User: The target is Gar1, an H/ACA RNA-protein complex component from Thermoprotei: MKKLGEIIVKTKDNMLIVKSYVKDPRRLVGAIVYDSSLRRIGRIVDVIGRVDQPHVVVKPENKEILDFVDLGIAYYYIKQKKRSFKRTKRKEKKKRGGKPGGRGRGRRTHRGV
The starting design is a 63-residue minibinder: QKEFIIYQRDYYSYTKGGYAYVPFYDKNDNIVYAIRVPKNMSDDEIARKASKYYPDVTFRFDQ

Structure prediction before any mutation:
């Protein structure tokens, strides 16, 4: 098992937010997550947050886990790697075009305004 | 105690489905809330939904 990050938030819709130590956790979606007591708590279902500080969303195995899970260091395990996807969903979105969307003005939301 | 939450959209939800998780940050750049919303929900609608879950918190978008 490898360190995933810190469980920091239990959401009102019964998810766990983990501040990631992994620089790009997108490939960890579907991995099994364990709490600091090495208790299996659920799976990674999403990646959110900033690019330089990503977080993962963990869906608990059941709602009762939220009553028992300790905030703190979480771990992950992937039993075997799937072959990498040859095809990812293409996004027409420009990678942070430096400036806002062909207009490089500092706004992160697109200014397709 | 009210907190101002800086909403950033550098990452989007990668789940396949109609929903995304939207994080809300405090002034120290920590995620303090997150809510599940339909992917097509506007920023204003997201803020209104968040206010229903967390009525003691003021949300603000920093774009």
């Amino acid at each position: 098992m490898k360190k995933l990050g810190e469980i920091i938030v239990k959401t009102k819709d019964n998810m766990l937010i983990v501040k990631s130590y992994v620089k790009d956790p997108r490939r960890l979606v579907g991995a099994i997550v364990y709490d600091s007591s090495l208790r299996r708590i659920g799976r990674i279902v999403d990646v959110i947050g900033r690019v330089d500080q990503p977080h993962v969303v963990v869906k608990p195995e059941n709602k009762e886990i939220l009553d028992f899970v300790d905030l703190g260091i979480a771990y992950y395990y992937i039993k075997q790697k799937k072959r990498s996807f040859k095809r990812t969903k293409r996004k027409e979105k420009k990678k942070r075009g430096g400036k806002p969307g062909g207009r490089g003005r500092g706004r992160r939301t697109h200014r397709g305004v | 105690q009210k907190e101002f939450i800086i909403y950033q959209r550098d990452y989007y939800s990668y789940t396949k489905g109609g929903y995304a998780y939207v994080p809300f940050y405090d002034k120290n750049d920590n995620i303090v809330y997150a809510i599940r919303v339909p992917k097509n929900m506007s920023d204003d609608e997201i803020a209104r939904k968040a206010s229903k879950y967390y009525p003691d918190v003021t949300f603000r978008f920093d774009q």
How does it sit on the target?

Expert: Binder Y11 lies against target residues V47 through V51 and P54, while S13 and Y14 in the same loop hydrogen-bond to target D46. From the binder's strands, Y21 covers target M15, I48 and V57, and A34 meets target I17. Binder I31 rests on target H55, and binder D29 forms a salt bridge with target R50. All structures and outcomes here are computed, not measured.

User: What should I expect from the first step, S13N+Y14W?

Expert: Expect roughly unchanged binding. Binder N13 loses serine's hydrogen bond to target D46, and W14 only grazes target D46 and V47, giving up tyrosine's packing. New contacts between binder Y21 and target D46 may compensate. The starting design remains the template, the best so far, on which each step builds.

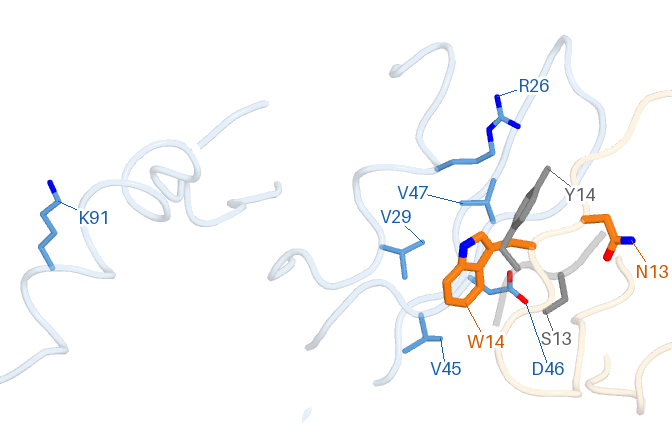
S13N+Y14W near target R26, D46 and V47, with old side chains gray, new ones orange and target residues blue. Only one of the repeated predictions is pictured each time, with dashes for its possible hydrogen bonds; a bond that most other predictions lack is treated as absent in the text.

User: Evaluate the effect of Y11A+Y12H on affinity.

Expert: No discernible effect is predicted, so the template stays. Alanine sheds binder Y11's broad packing and its backbone hydrogen bond to target G49, while position 12 remains in light contact. The contacts do not explain why this costs so little.

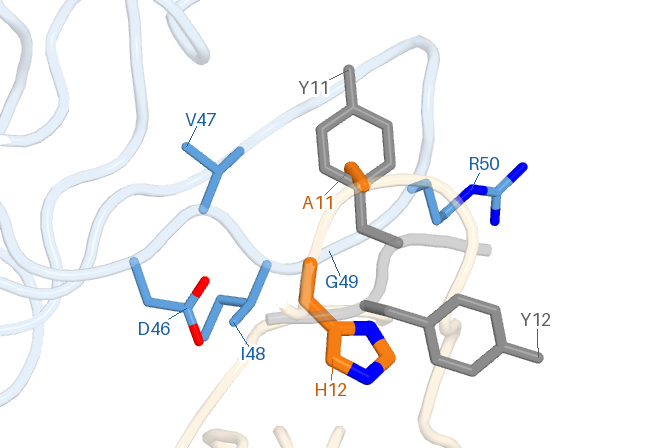
Y11A+Y12H near target D46 through R50, with the old binder laid onto the new pose.

User: Is Q8Y+Y53L affinity-enhancing, affinity-reducing or neutral?

Expert: Neutral, as modelled. Binder Y8 reaches target G49, R50 and V51, where glutamine makes no lasting contact, and L53 gains a backbone hydrogen bond with target K12. The added contact brings no evident benefit, and neither mutation is kept.

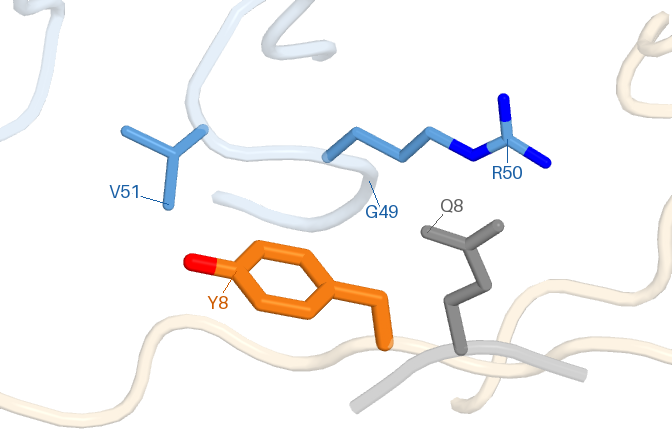
Q8Y beside target G49, R50 and V51.

User: Does T15S+Y33D lose affinity?

Expert: No, it gains a great deal of predicted affinity and becomes the template. Binder Y33 has no stable partner, whereas D33 sits against target T11 and hydrogen-bonds to the backbone of target K12, as suits a short carboxylate. Binder S15 turns a light touch on target D46 into packing and a backbone hydrogen bond. The pose also shifts, bringing binder Y12 onto target V51 and binder Y53 into a hydrogen bond with target D13. Either mutation could contribute.

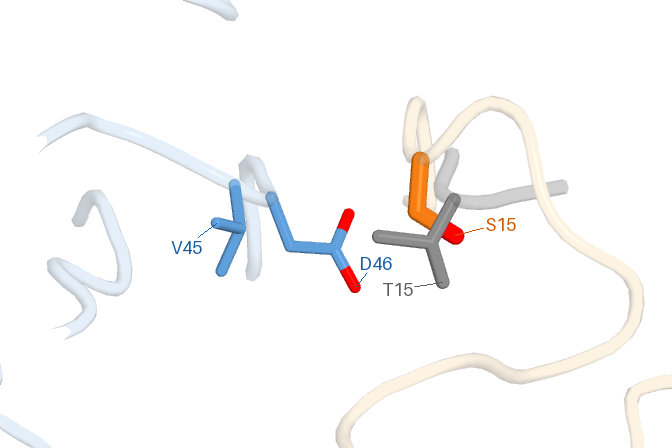
T15S beside target V45 and D46.

User: Is Y21I+P23H bad news for binding?

Expert: Yes, predicted binding is far weaker, and the pair is dropped. Binder I21 still meets target M15, D46 and V57, and H23 meets target I48 as proline does. However, binder positions 21 and 15 both lose backbone hydrogen bonds with target D46, suggesting that this region seats less well.

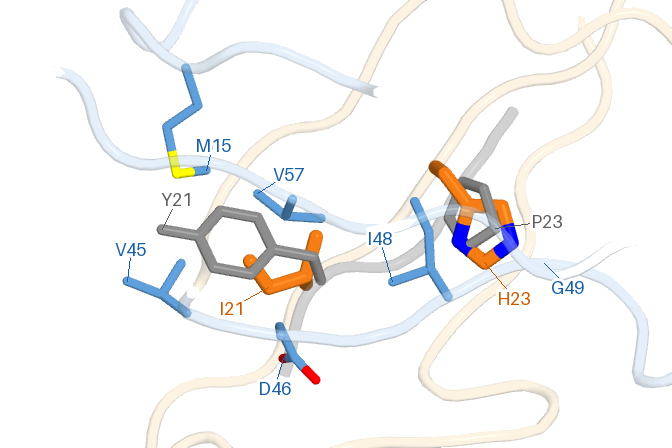
Y21I+P23H near target M15, D46, I48 and V57.

User: What would you expect from Y7F+I31T?

Expert: Expect much weaker binding, leaving the template as it is. Binder F7 presses more closely on target R50, and T31 adds contact with target I8 and a hydrogen bond to target H55. Elsewhere, binder D33 lets go of target T11 and K12, and binder Y53 loses its bond to target D13, which may outweigh the local gains.

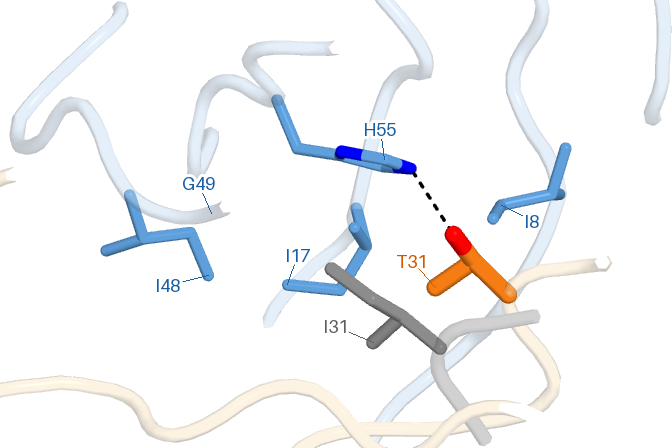
I31T near target I8, I17 and H55.

User: How does A34Q+Y53Q affect affinity?

Expert: Computed affinity is about the same, so neither is kept. In a shifted pose, binder Q34 reaches beyond alanine's faint contacts to lie against target T11 and V57 and hydrogen-bond to target D13. Binder Q53 trades tyrosine's bond to D13 for a backbone bond with target K12. Binder D33 also ends up near D13, and their like charges may offset any gain.

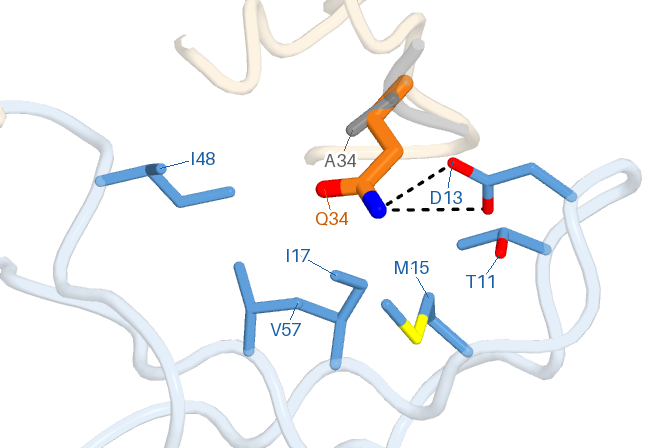
A34Q near target T11, D13 and V57, with the old binder laid onto the new pose.

User: How would you classify Y21L+Y53R?

Expert: Affinity-reducing, by prediction, and the template holds. Binder R53 replaces a hydrogen bond to target D13 with a salt bridge. Binder L21 contacts target I48 and V57 but loses target M15 and D46, backbone bond included. Leucine may span this surface less well than an aromatic ring.

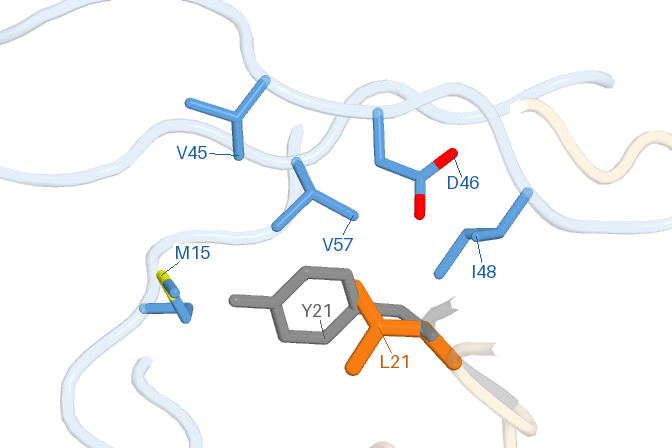
Y21L near target M15, D46, I48 and V57.

User: Does A20R+Y53E cost affinity?

Expert: No, predicted affinity rises, making this the template. Binder R20 only brushes target D46, as alanine does. Binder E53 leaves target D13 and forms a backbone hydrogen bond with target K12. Meanwhile, binder Y21 gains a hydrogen bond to D13, and binder I31 reaches target I17. Both new charges lie near opposite ones, which may help, though neither forms a salt bridge.

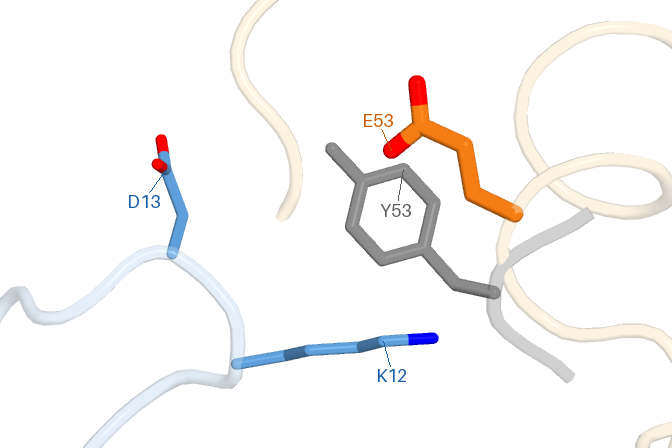
Y53E beside target K12 and D13.

User: Would I31L+D33L be bad for binding?

Expert: Yes, very bad in the model, so it is set aside. Binder L31 keeps target H55 but exchanges target I17 for I8. The L33 side chain cannot hydrogen-bond and loses aspartate's hold on target T11 and K12. Binder Y21 also loses its backbone bond with target D46.

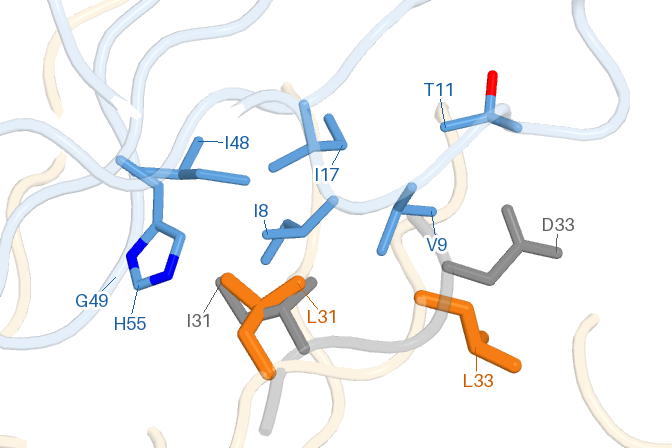
I31L+D33L near target I8, V9, T11, I17 and H55.

User: What should happen with D29E+D33T?

Expert: Expect far weaker binding, and no change of template. Binder E29 preserves the salt bridge with target R50, but T33 merely skims target V9 and T11, without the bond to target K12. Being small and polar seems insufficient at 33, although binder Y7 also loses its contacts with R50.

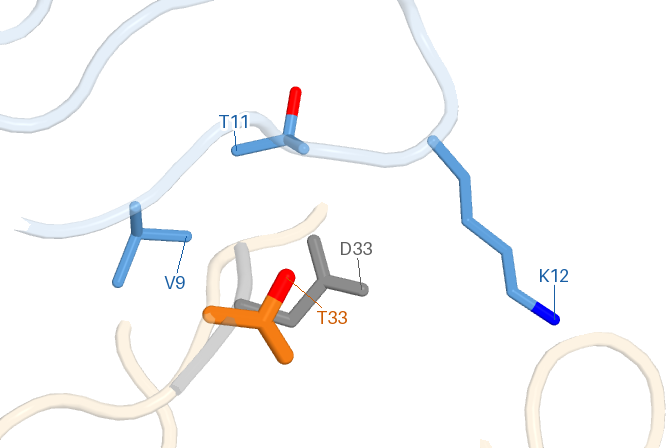
D33T near target V9, T11 and K12.

User: Evaluate Y21R+D33Y.

Expert: Predicted affinity falls sharply, and neither mutation stays. Binder R21 forms a salt bridge with target D13 and retains target M15 and V57, but loses D46. Binder Y33 gives up target T11 and K12. The new charge pair apparently cannot make up for those losses.

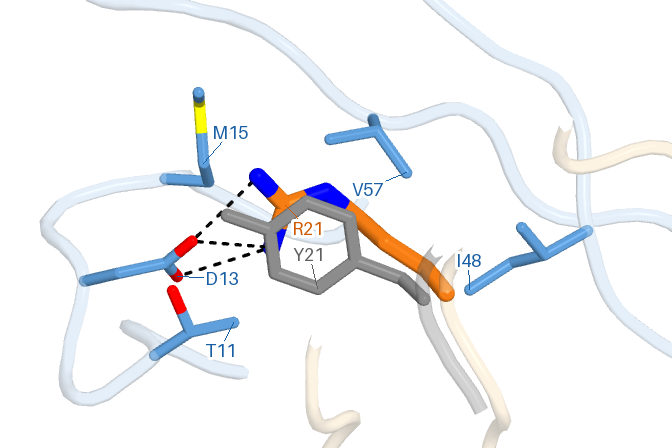
Y21R near target D13, M15 and V57, with the old binder laid onto the new pose.

User: Is I31W+E53A enhancing, reducing or neutral?

Expert: Strongly affinity-reducing, as computed, so the template stands. Binder W31 keeps target I17 and H55 and adds I8, V9, I48 and G49. Yet binder P23 loses target I48, and binder Y7 and Y25 lose hydrogen bonds to target R50, perhaps displaced by the bulky ring. Binder A53 also loses the backbone bond with target K12.

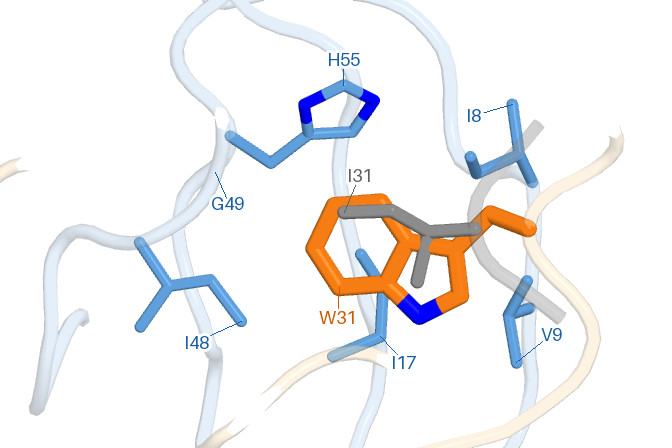
I31W among target I8, V9, I17, I48, G49 and H55.

User: Does Y14R+R48E lose affinity?

Expert: No, predicted affinity is preserved, though the pair is not carried forward. Binder R14 keeps tyrosine's contacts with target R26 and V29 and its backbone bond with target D46, adding target V47. Its long chain can apparently stand in for the ring. Binder position 48 has no lasting target contact either way.

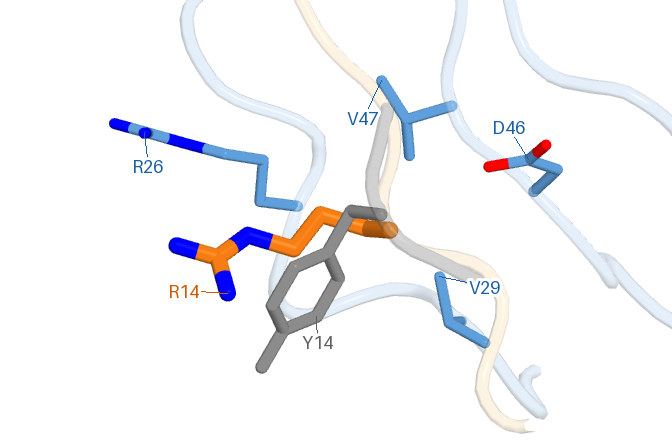
Y14R near target R26, V29, D46 and V47.

User: Is K16R+D33Y bad news?

Expert: Yes, modelled binding is much weaker, and both are discarded. Binder R16 loses lysine's contact with target V29, and Y33 forfeits aspartate's grip on target T11 and K12. The recurring losses when D33 is replaced point to it as the likelier cause.

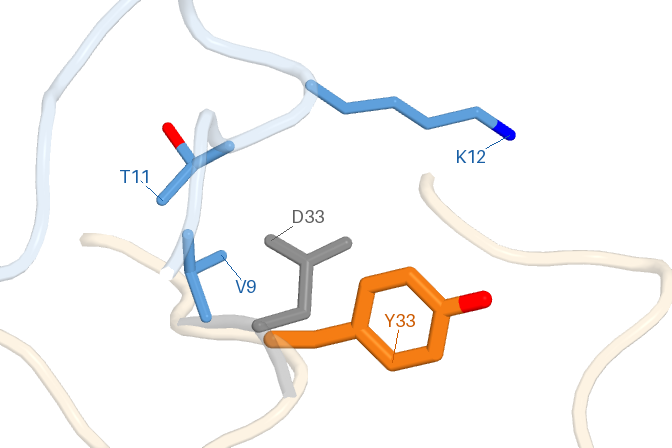
D33Y near target V9, T11 and K12.

User: What would you expect with Y21F+Y25W?

Expert: Expect similar binding, with the template unchanged. Binder F21 loses the hydrogen bond to target D13 but keeps target M15, V57 and the backbone bond with D46, suggesting that the ring matters more than the hydroxyl. Binder W25 replaces a hydrogen bond to target R50's backbone with packing against target G49 and R50.

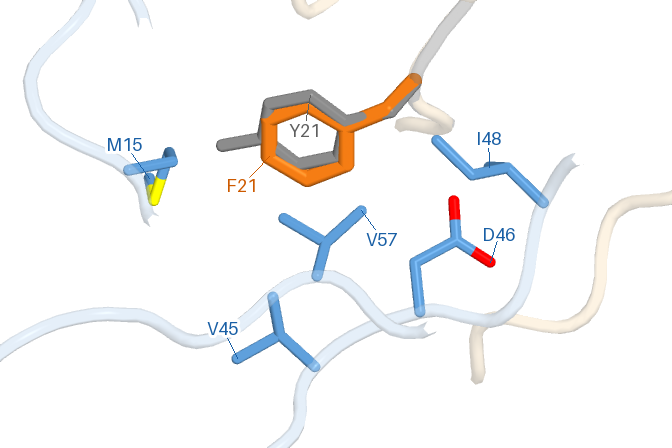
Y21F near target M15, V45, D46 and V57, with the old binder laid onto the new pose.

User: What is the effect of D33Y+A34V on affinity?

Expert: Predicted affinity drops steeply, so neither is adopted. Binder V34 fits more closely than alanine against target T11, I17 and I48. But binder Y33 again loses target T11 and K12, and binder Y21 loses its backbone bond with target D46. Extra hydrophobic contact appears a poor substitute.

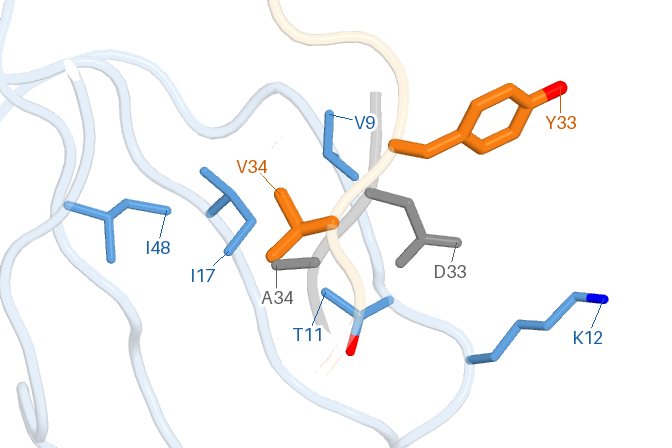
D33Y+A34V near target T11, K12, I17 and I48.

User: How would you classify Y11Q+Y12W?

Expert: Affinity-enhancing, by prediction, and both are kept. Binder Q11 retains target G49 but releases R50 and V51. In the template, binder Y12 already lies against target R26, V47, I48, V51 and P54 and pairs its backbone with target G49. W12 keeps all this, reaches target D24 and hydrogen-bonds to the backbone of R50 and V51. The larger indole plausibly suits this patch, though its effect is not isolated.

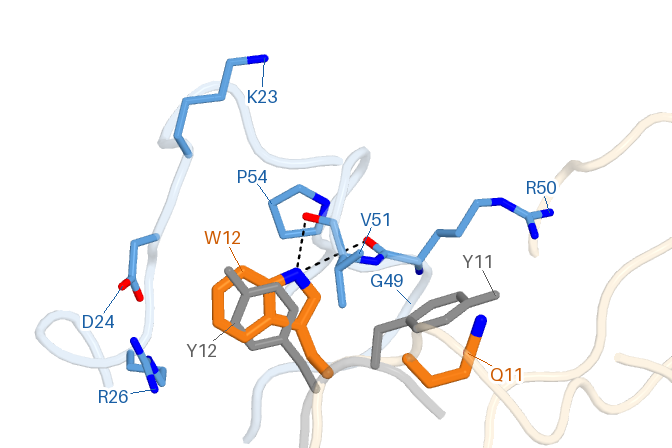
Y11Q+Y12W near target D24, R26, G49, R50, V51 and P54.

User: Which design is best overall?

Expert: The one carrying Y11Q+Y12W+T15S+A20R+Y33D+Y53E, which has a confidently modelled interface and is predicted to bind far better than the start.
Its sequence is: QKEFIIYQRDQWSYSKGGYRYVPFYDKNDNIVDAIRVPKNMSDDEIARKASKEYPDVTFRFDQ

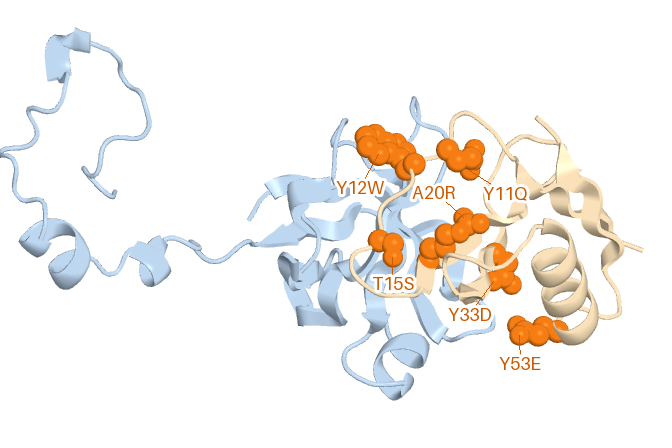
The final complex, with the target pale blue, the binder pale orange and side chains that differ from the start as orange spheres.

User: What does this target want from a binder?

Expert: The predictions most consistently favor aspartate at binder position 33, against target T11 and the K12 backbone. They also favor tyrosine or phenylalanine at 21, over target M15, D46 and V57, and isoleucine at 31, against target I17 and H55. The best design adds tryptophan at 12 beside target V47, V51 and P54, and glutamate at 53 beside target K12, while binder Y25 and D29 hold target R50. Binder positions 11 and 14 appear more tolerant. Since the mutations come in pairs, these preferences are inferences.

The predictions argue against leucine, threonine or tyrosine at 33, against isoleucine, leucine or arginine at 21, and against threonine, leucine or tryptophan at 31. They favor preserving the backbone hydrogen bonds with target K12 and D46 over adding bulk or salt bridges at their expense.